Engineer: The target is an RXLR effector family protein from Phytophthora, possibly a single domain of it.

Target sequence: MQILHFGENARSLFMLDKPSEKRLRLVIALKKAPLSVDAWLELMRYPLTGNSAKYNKIRLLKRALTCVDSLEARQTAGYTEMCIMLAKLSDTEAGVRQHFHEMKKRRVGEKQPLLYEEEAAFDSC

Starting minibinder: MISVKELKKLIDEMFKELDLSEEKKKIIRSFYKQYVKAKKKSKKKNDKDSDDDLDDIIEGMALFLLMDL

Computed backbone of the complex, before any changes:
């Protein structure tokens, strides 16, 4: 068995496991070492289904952000993206604005254009 | 889909490397038993809905582990 890198031998990576199996393997890896922003973000790429999908995604995002939280992680695009995902899952406009306010207060992604672009897009609605 | 043998190996590794309570291990074993049963049904039925059932069991196990983090 060869160790494969995504992007360099994508054929082999995509042919190994179905999405559900990849999710389980990622979950087991994350329980052993839950500090990787990239691993959590990869996990978020697999859509949840079912009647509780929204609540489960909110809980998952909150857990991920808690597990990876550090001053360094907050400056990554991945952490910023997960914070924005969580903000957009709010039921109310006030909830979304509160999430953006808290991100600024915690200095999340202060060098990431994504944060300012998404906040501006929300304000234009 | 992951074979029954490979899933057993993965669960055995999980139990050795993760600090799971006995109650949580029982729940994971229940998912495994469901998978074995569903895998046998999939083989006999030769039905694409059976693949969805297998997927649902794996997703349930994954979500259980995630919500326990």
């Amino acid at each position: 068995m060869q160790i494969l890198h995504f992007g360099e031998n994508a054929r082999s990576l995509f042919m190994l496991d179905k999405p559900s199996e990849k999710r389980l393997r990622l979950v087991i890896a994350l329980k052993k070492a839950p500090l990787s922003v990239d691993a959590w973000l990869e996990l978020m790429r697999y859509p949840l289904t079912g009647n509780s999908a929204k609540y489960n995604k909110i809980r998952l995002l909150k857990r991920a952000l808690t597990c990876v939280d550090s001053l360094e992680a907050r400056q990554t695009a991945g952490y910023t993206e997960m914070c924005i995902m969580l903000a957009k899952l709010s039921d109310t406009e006030a909830g979304v604005r509160q999430h953006f306010h808290e991100m600024k207060k915690r200095r999340v992604g202060e060098k990431q254009p994504l944060l300012y672009e998404e906040e501006a897009a929300f304000d234009s609605c | 889909m992951i074979s029954v043998k490979e899933l057993k190996k993965l669960i055995d590794e999980m139990f050795k490397e993760l600090d799971l309570s006995e109650e949580k291990k029982k729940i994971i074993r229940s998912f495994y038993k469901q998978y074995v049963k569903a895998k046998k049904k999939s083989k006999k039925k030769n039905d694409k809905d059976s693949d969805d059932d297998l997927d649902d069991i794996i997703e349930g196990m994954a979500l259980f582990l995630l919500m326990d983090l």

Analyst: All structures and binding effects here are computed, not measured.

Engineer: The first design changes the binder's third helix: E to Y at position 59, A to L at 62 and M to E at 67. E59 touches target S20 and forms a salt bridge with R23, A62 meets target R23 and L24, and M67 lies against target R59 and L60. Gain, loss or no change?

Analyst: A predicted loss. Y59 moves to target L48 and N56, L62 adds target V27, and E67 only grazes target R63. Binder I58 and M61 leave target L24, so the larger side chains may be displacing the helix.

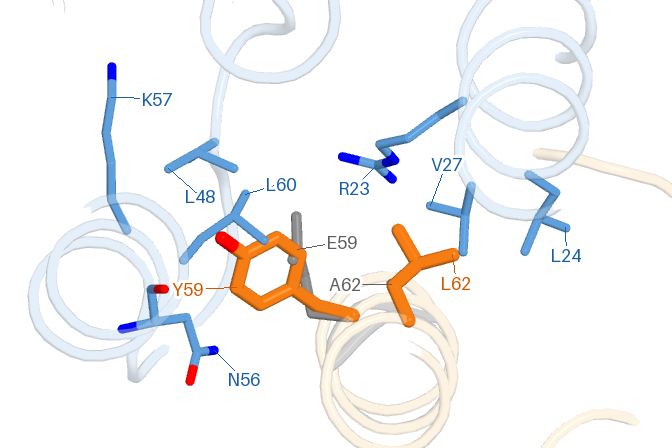
E to Y at 59 and A to L at 62 near target R23, V27 and L48, with old side chains gray, new ones orange and target residues blue. Dashes in these pictures mark polar contacts in a single prediction; the discussion ignores those that don't recur across predictions.

Engineer: How would D to W at position 68 change the interaction? This tail residue forms a salt bridge with target K31.

Analyst: It would weaken it, by prediction, and no reliable pose emerges. Losing the charge pair or adding bulk could be responsible.

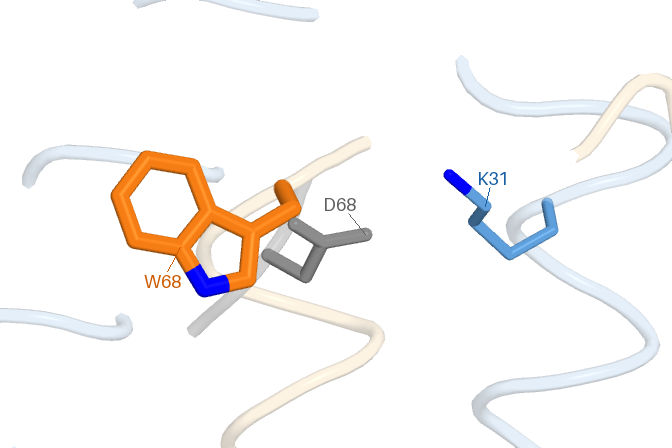
D to W at 68, with target K31.

Engineer: Take I to V at position 58, where the third helix rests on target S20 and L24. Does this variant bind more tightly than the parent sequence?

Analyst: Yes, more tightly in the model, and it becomes the parent sequence. Valine keeps both contacts, while binder L69 gains target V27 and M67 moves from target R59 to N56. Removing a methyl group may let the helix settle better.

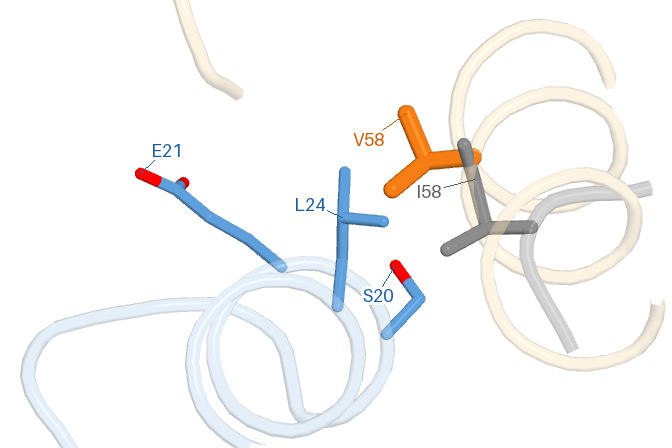
I to V at 58, with target S20, E21 and L24.

Engineer: Next are E to L at position 13, L to F at 63 and M to E at 67. E13 has no stable partner, L63 brushes target R23 and L48, and M67 touches target N56. Is this a stronger binder?

Analyst: No, it is predicted to be far weaker. F63 contacts target N56, R59 and L60, E67 pairs with target R59, and L13 finds nothing. The binder shifts, and its L66 leaves target L43. These contacts don't explain so large a drop.

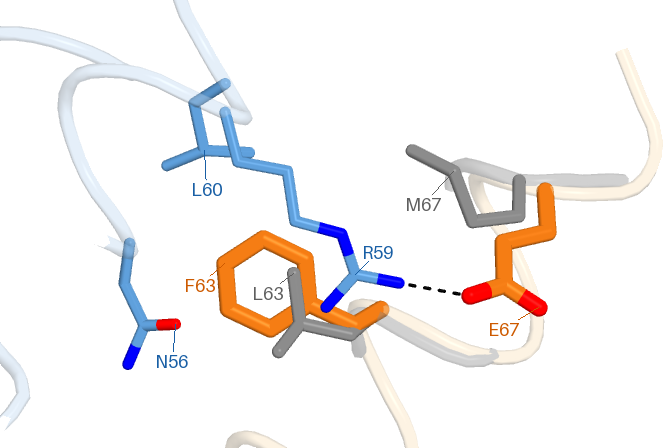
L to F at 63 and M to E at 67, with target N56, R59 and L60.

Engineer: Do M to F at position 1 and E to I at 59 strengthen binding? M1 touches target K18, and E59 pairs with target R23.

Analyst: No, predicted binding gets weaker. F1 only skims target S20, and I59 meets target R23 and L48 but cannot form a salt bridge. The pose moves, and binder D55 loses its hydrogen bond to target S20. The lost polar contacts may contribute.

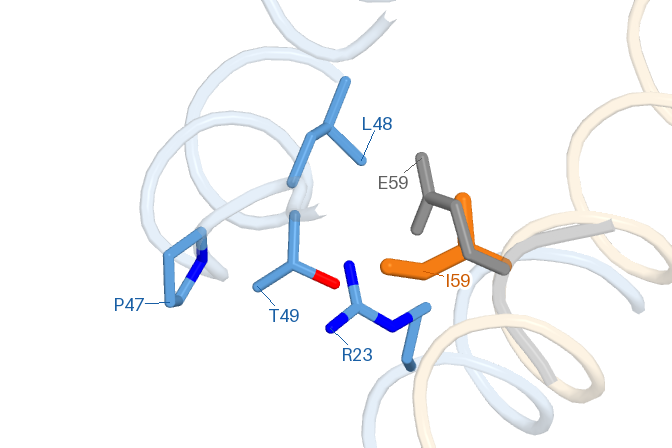
E to I at 59, with target R23, L48 and T49.

Engineer: Now I to M at position 2, which touches target E21, and A to T at 62, beside target R23 and L24. Gain, loss or no change?

Analyst: A predicted gain, so both mutations join the parent sequence. M2 lies across target S20, E21 and L24, with a backbone hydrogen bond to S20, and T62 meets target V27. In the shifted pose, binder E6 and E13 form salt bridges with target K18 and R25. Flexible methionine and compact threonine may suit this seating, but their effects can't be separated.

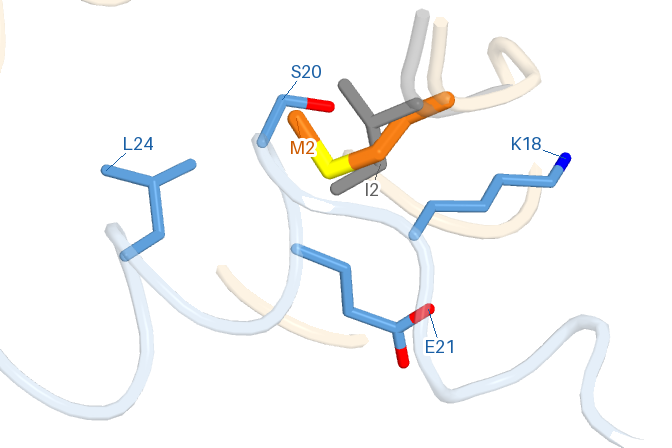
I to M at 2, with target K18, S20, E21 and L24.

Engineer: How would V to Y at position 58, M to Y at 67 and L to Y at 69 change the interaction? V58 touches target L24, M67 target R59 and R63, and L69 target K31, W40 and R63.

Analyst: They are expected to weaken it greatly. Y58 and Y67 hydrogen-bond to the target backbone, but Y69 has no lasting contact, and binder L66 leaves target L30 and K31. The rings may be too bulky, especially at 58, where shrinking helped.

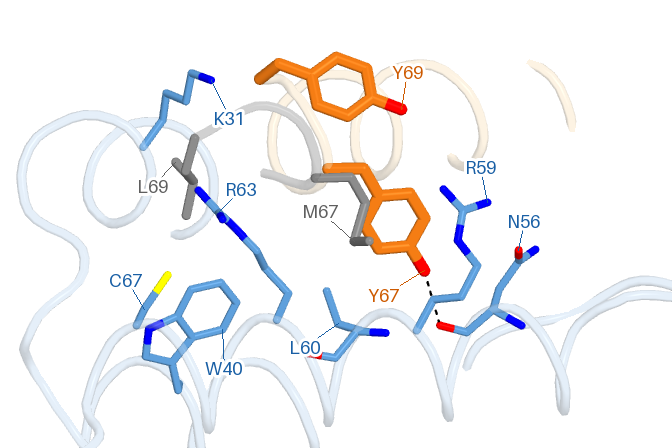
M to Y at 67 and L to Y at 69, with target K31, W40, N56, R59 and R63.

Engineer: Binder L18, in the loop after the first helix, lies against target K31 and K32. With L to W at position 18, is binding tighter?

Analyst: No, less tight in the model. W18 keeps only K31, the pose shifts, and binder E6 loses its salt bridge to target K18. Leucine probably fits the lysines' hydrocarbon stems better than a broad ring does.

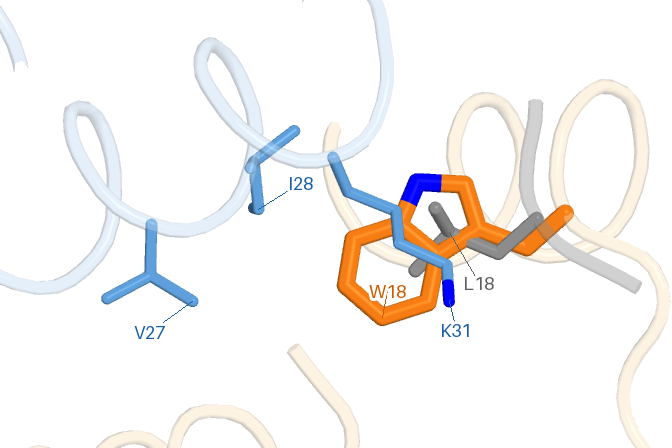
L to W at 18, with target V27, I28 and K31.

Engineer: What about L to D at position 69, the last residue, which touches target K31, W40 and R63? Is that a stronger binder?

Analyst: No, it is predicted to be equivalent, and the parent sequence stays. D69 just brushes target R63. The leucine's contacts seem dispensable, or an acid near this basic patch makes up for them.

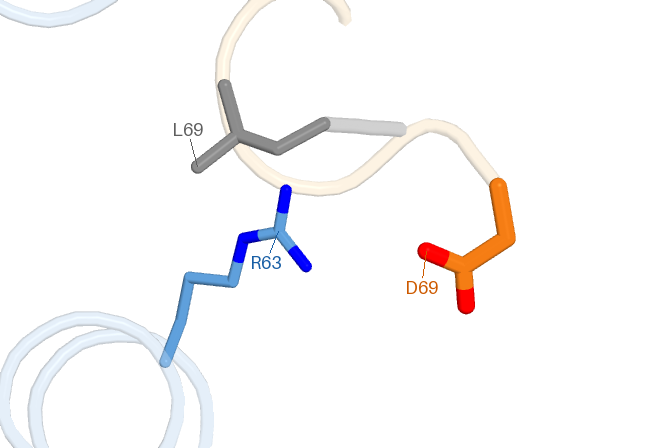
L to D at 69, with target R63.

Engineer: Does L to Q at position 20 strengthen binding? This loop leucine only grazes target K31.

Analyst: No, computed binding gets weaker. Q20 grazes the same lysine, and binder L66 loses target L30. The contacts say little about why, though leucine may support the binder's own fold.

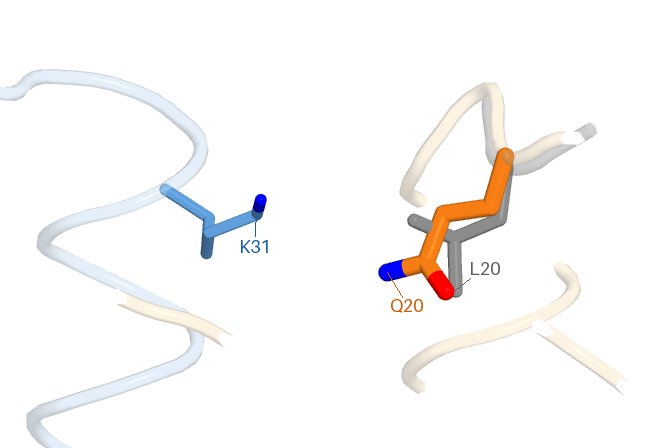
L to Q at 20, with target K31.

Engineer: Try D to E at position 55, E to P at 59 and M to V at 67. D55 skims target T49, E59 now touches target L48 and hydrogen-bonds to the T49 backbone, and M67 meets target R59 and R63. Gain, loss or no change?

Analyst: No change is predicted, so none is kept. E55 still skims T49, P59 contacts target R23 and L48, and V67 meets target R59 and L60. Proline usually strains a helix and cannot make that hydrogen bond, so new packing may be compensating.

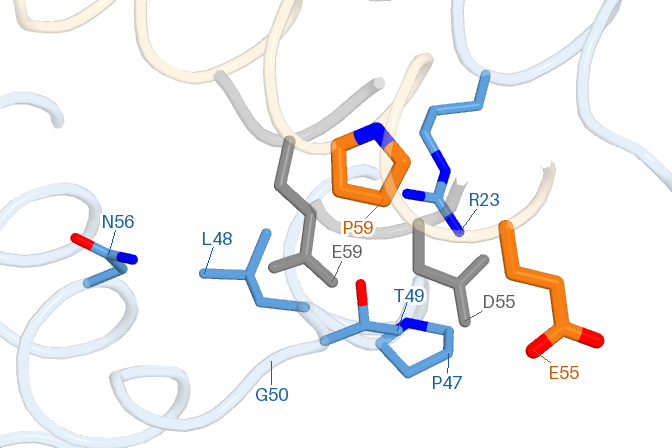
D to E at 55 and E to P at 59, with target R23, L48 and T49.

Engineer: How would L to V at position 20, L to W at 63 and L to Y at 65 change the interaction? L20 brushes target K31, L63 touches target N56 and L60, and L65 rests on target V27 with a backbone hydrogen bond to K31.

Analyst: They would weaken it greatly, by prediction. V20 has no stable contact, W63 keeps the same partners, and Y65 adds packing against target I28 and K31. The binder shifts, and its M2 and E6 lose target S20 and K18, respectively. The rings may force that move, though valine could also be costly.

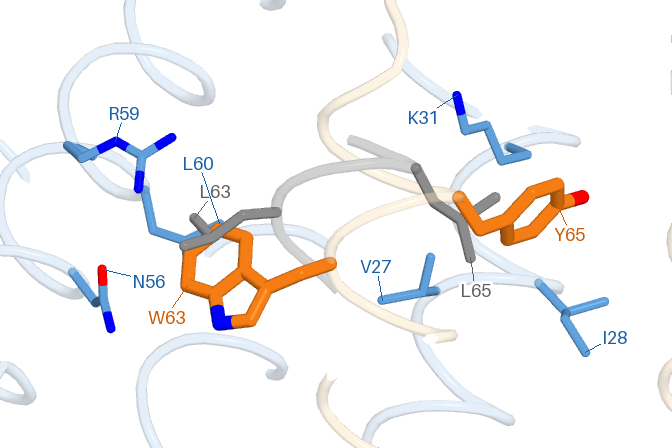
L to W at 63 and L to Y at 65, with target V27, I28, K31, N56 and L60.

Engineer: Now L to V at position 20 comes with E to D at 59 and T to K at 62. L20 is near target K31, E59 meets target L48 and T49, and T62 sits on target V27. Does this variant bind more tightly?

Analyst: No, far less tightly in the model, with no dependable pose. A long, charged lysine beside nonpolar V27 is a plausible cause, but the other mutations can't be cleared.

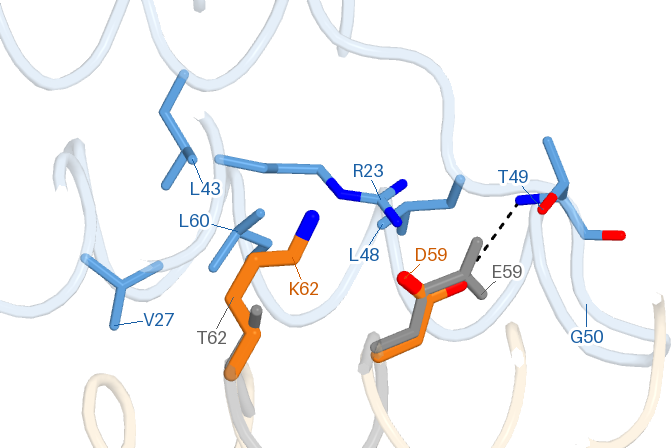
E to D at 59 and T to K at 62, with target R23, V27, L48 and T49.

Engineer: And E to V at position 59 alone, where glutamate contacts target L48 and the T49 backbone? Is that a stronger binder?

Analyst: No, weaker by prediction. V59 keeps L48 but loses the hydrogen bond, and binder D55 picking up target S20 and R23 doesn't make up for it. The bond probably helps, although the proline design held level without it alongside other mutations.

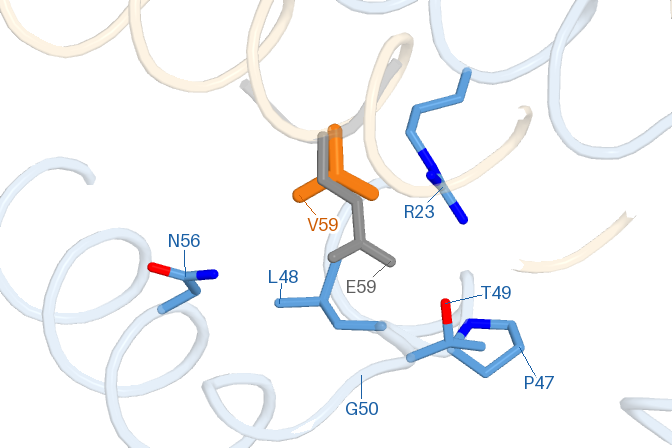
E to V at 59, with target R23, L48 and T49.

Engineer: Do M to N at position 1 and M to E at 67 strengthen binding? M1 touches target S20 and makes a backbone hydrogen bond to K18, while M67 lies against target R59 and R63.

Analyst: No, predicted binding stays about the same, and neither is kept. Both new residues only graze those partners, while binder D68 pairs with target K31. Neither methionine seems essential.

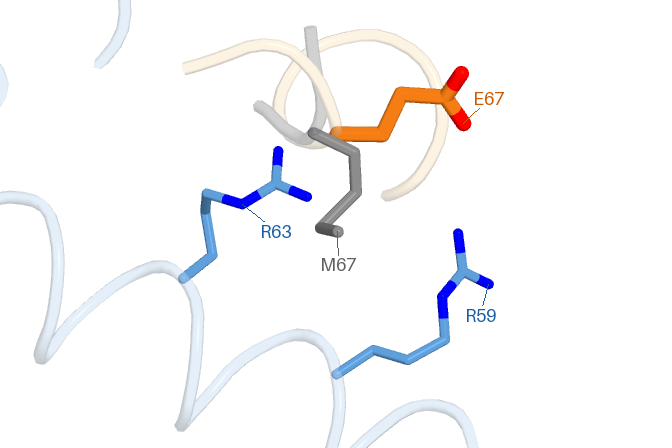
M to E at 67, with target R59 and R63.

Engineer: Take M to N at position 1, K to E at 24 and L to F at 63. M1 meets target K18 and S20, K24 in the second helix sits near the like-charged target K31, and L63 touches target N56 and L60. Gain, loss or no change?

Analyst: A predicted gain, and all three are kept. N1 retains the backbone bond to target K18. E24 has no stable partner but removes a likely repulsion, and F63 spans target L48, N56, R59 and L60. Charge relief and fuller packing could both help. F63 also appeared in a much poorer design, with different companion mutations and another parent sequence, so it can't take sole credit.

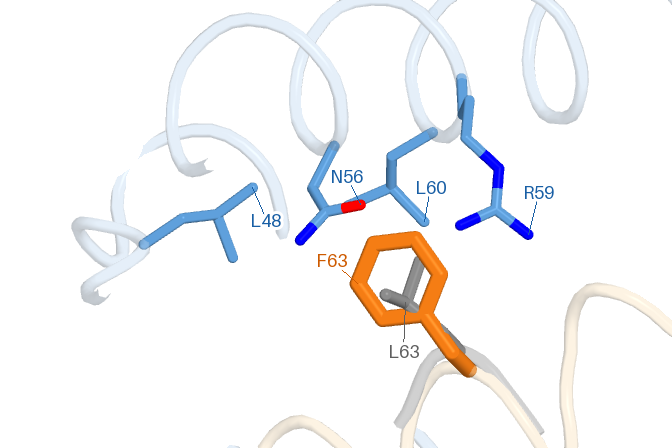
L to F at 63, with target L48, N56, R59 and L60.

Engineer: Which design is best overall?

Analyst: That last one, which is predicted to bind far better than the start and has a confidently modelled interface.

Final sequence: NMSVKELKKLIDEMFKELDLSEEEKKIIRSFYKQYVKAKKKSKKKNDKDSDDDLDDIVEGMTFFLLMDL

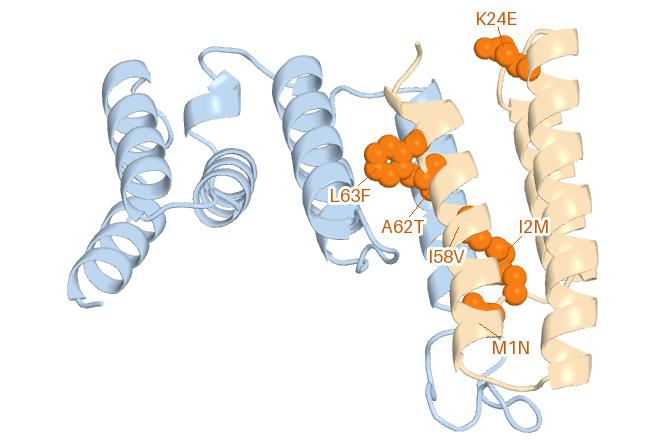
The final complex, with the target pale blue, the binder pale orange and side chains that differ from the start as orange spheres.

Engineer: What does this target want from a binder?

Analyst: The predictions favor nonpolar packing along the target helix carrying L24, V27 and I28, supplied by binder L10, M14, L18, L65 and L66, with L66 also reaching target W40. They favor compact residues at binder positions 58 and 62, methionine at 2, and phenylalanine at 63 facing target L48 and L60, though the choices at 2, 62 and 63 only come in combinations.

Around that core, the favored design pairs binder E6, E13 and E17 with target K18, R25 and K32, keeps binder E59 bonded to target T49, and avoids a positive charge at binder position 24. Binder L20 and D68 are worth keeping, while positions 1, 67 and 69 tolerate some polar replacements. The predictions disfavor tryptophan at 18 or 68, glutamine at 20 and valine at 59, and, less certainly, tyrosine at 58 or 65 and lysine at 62.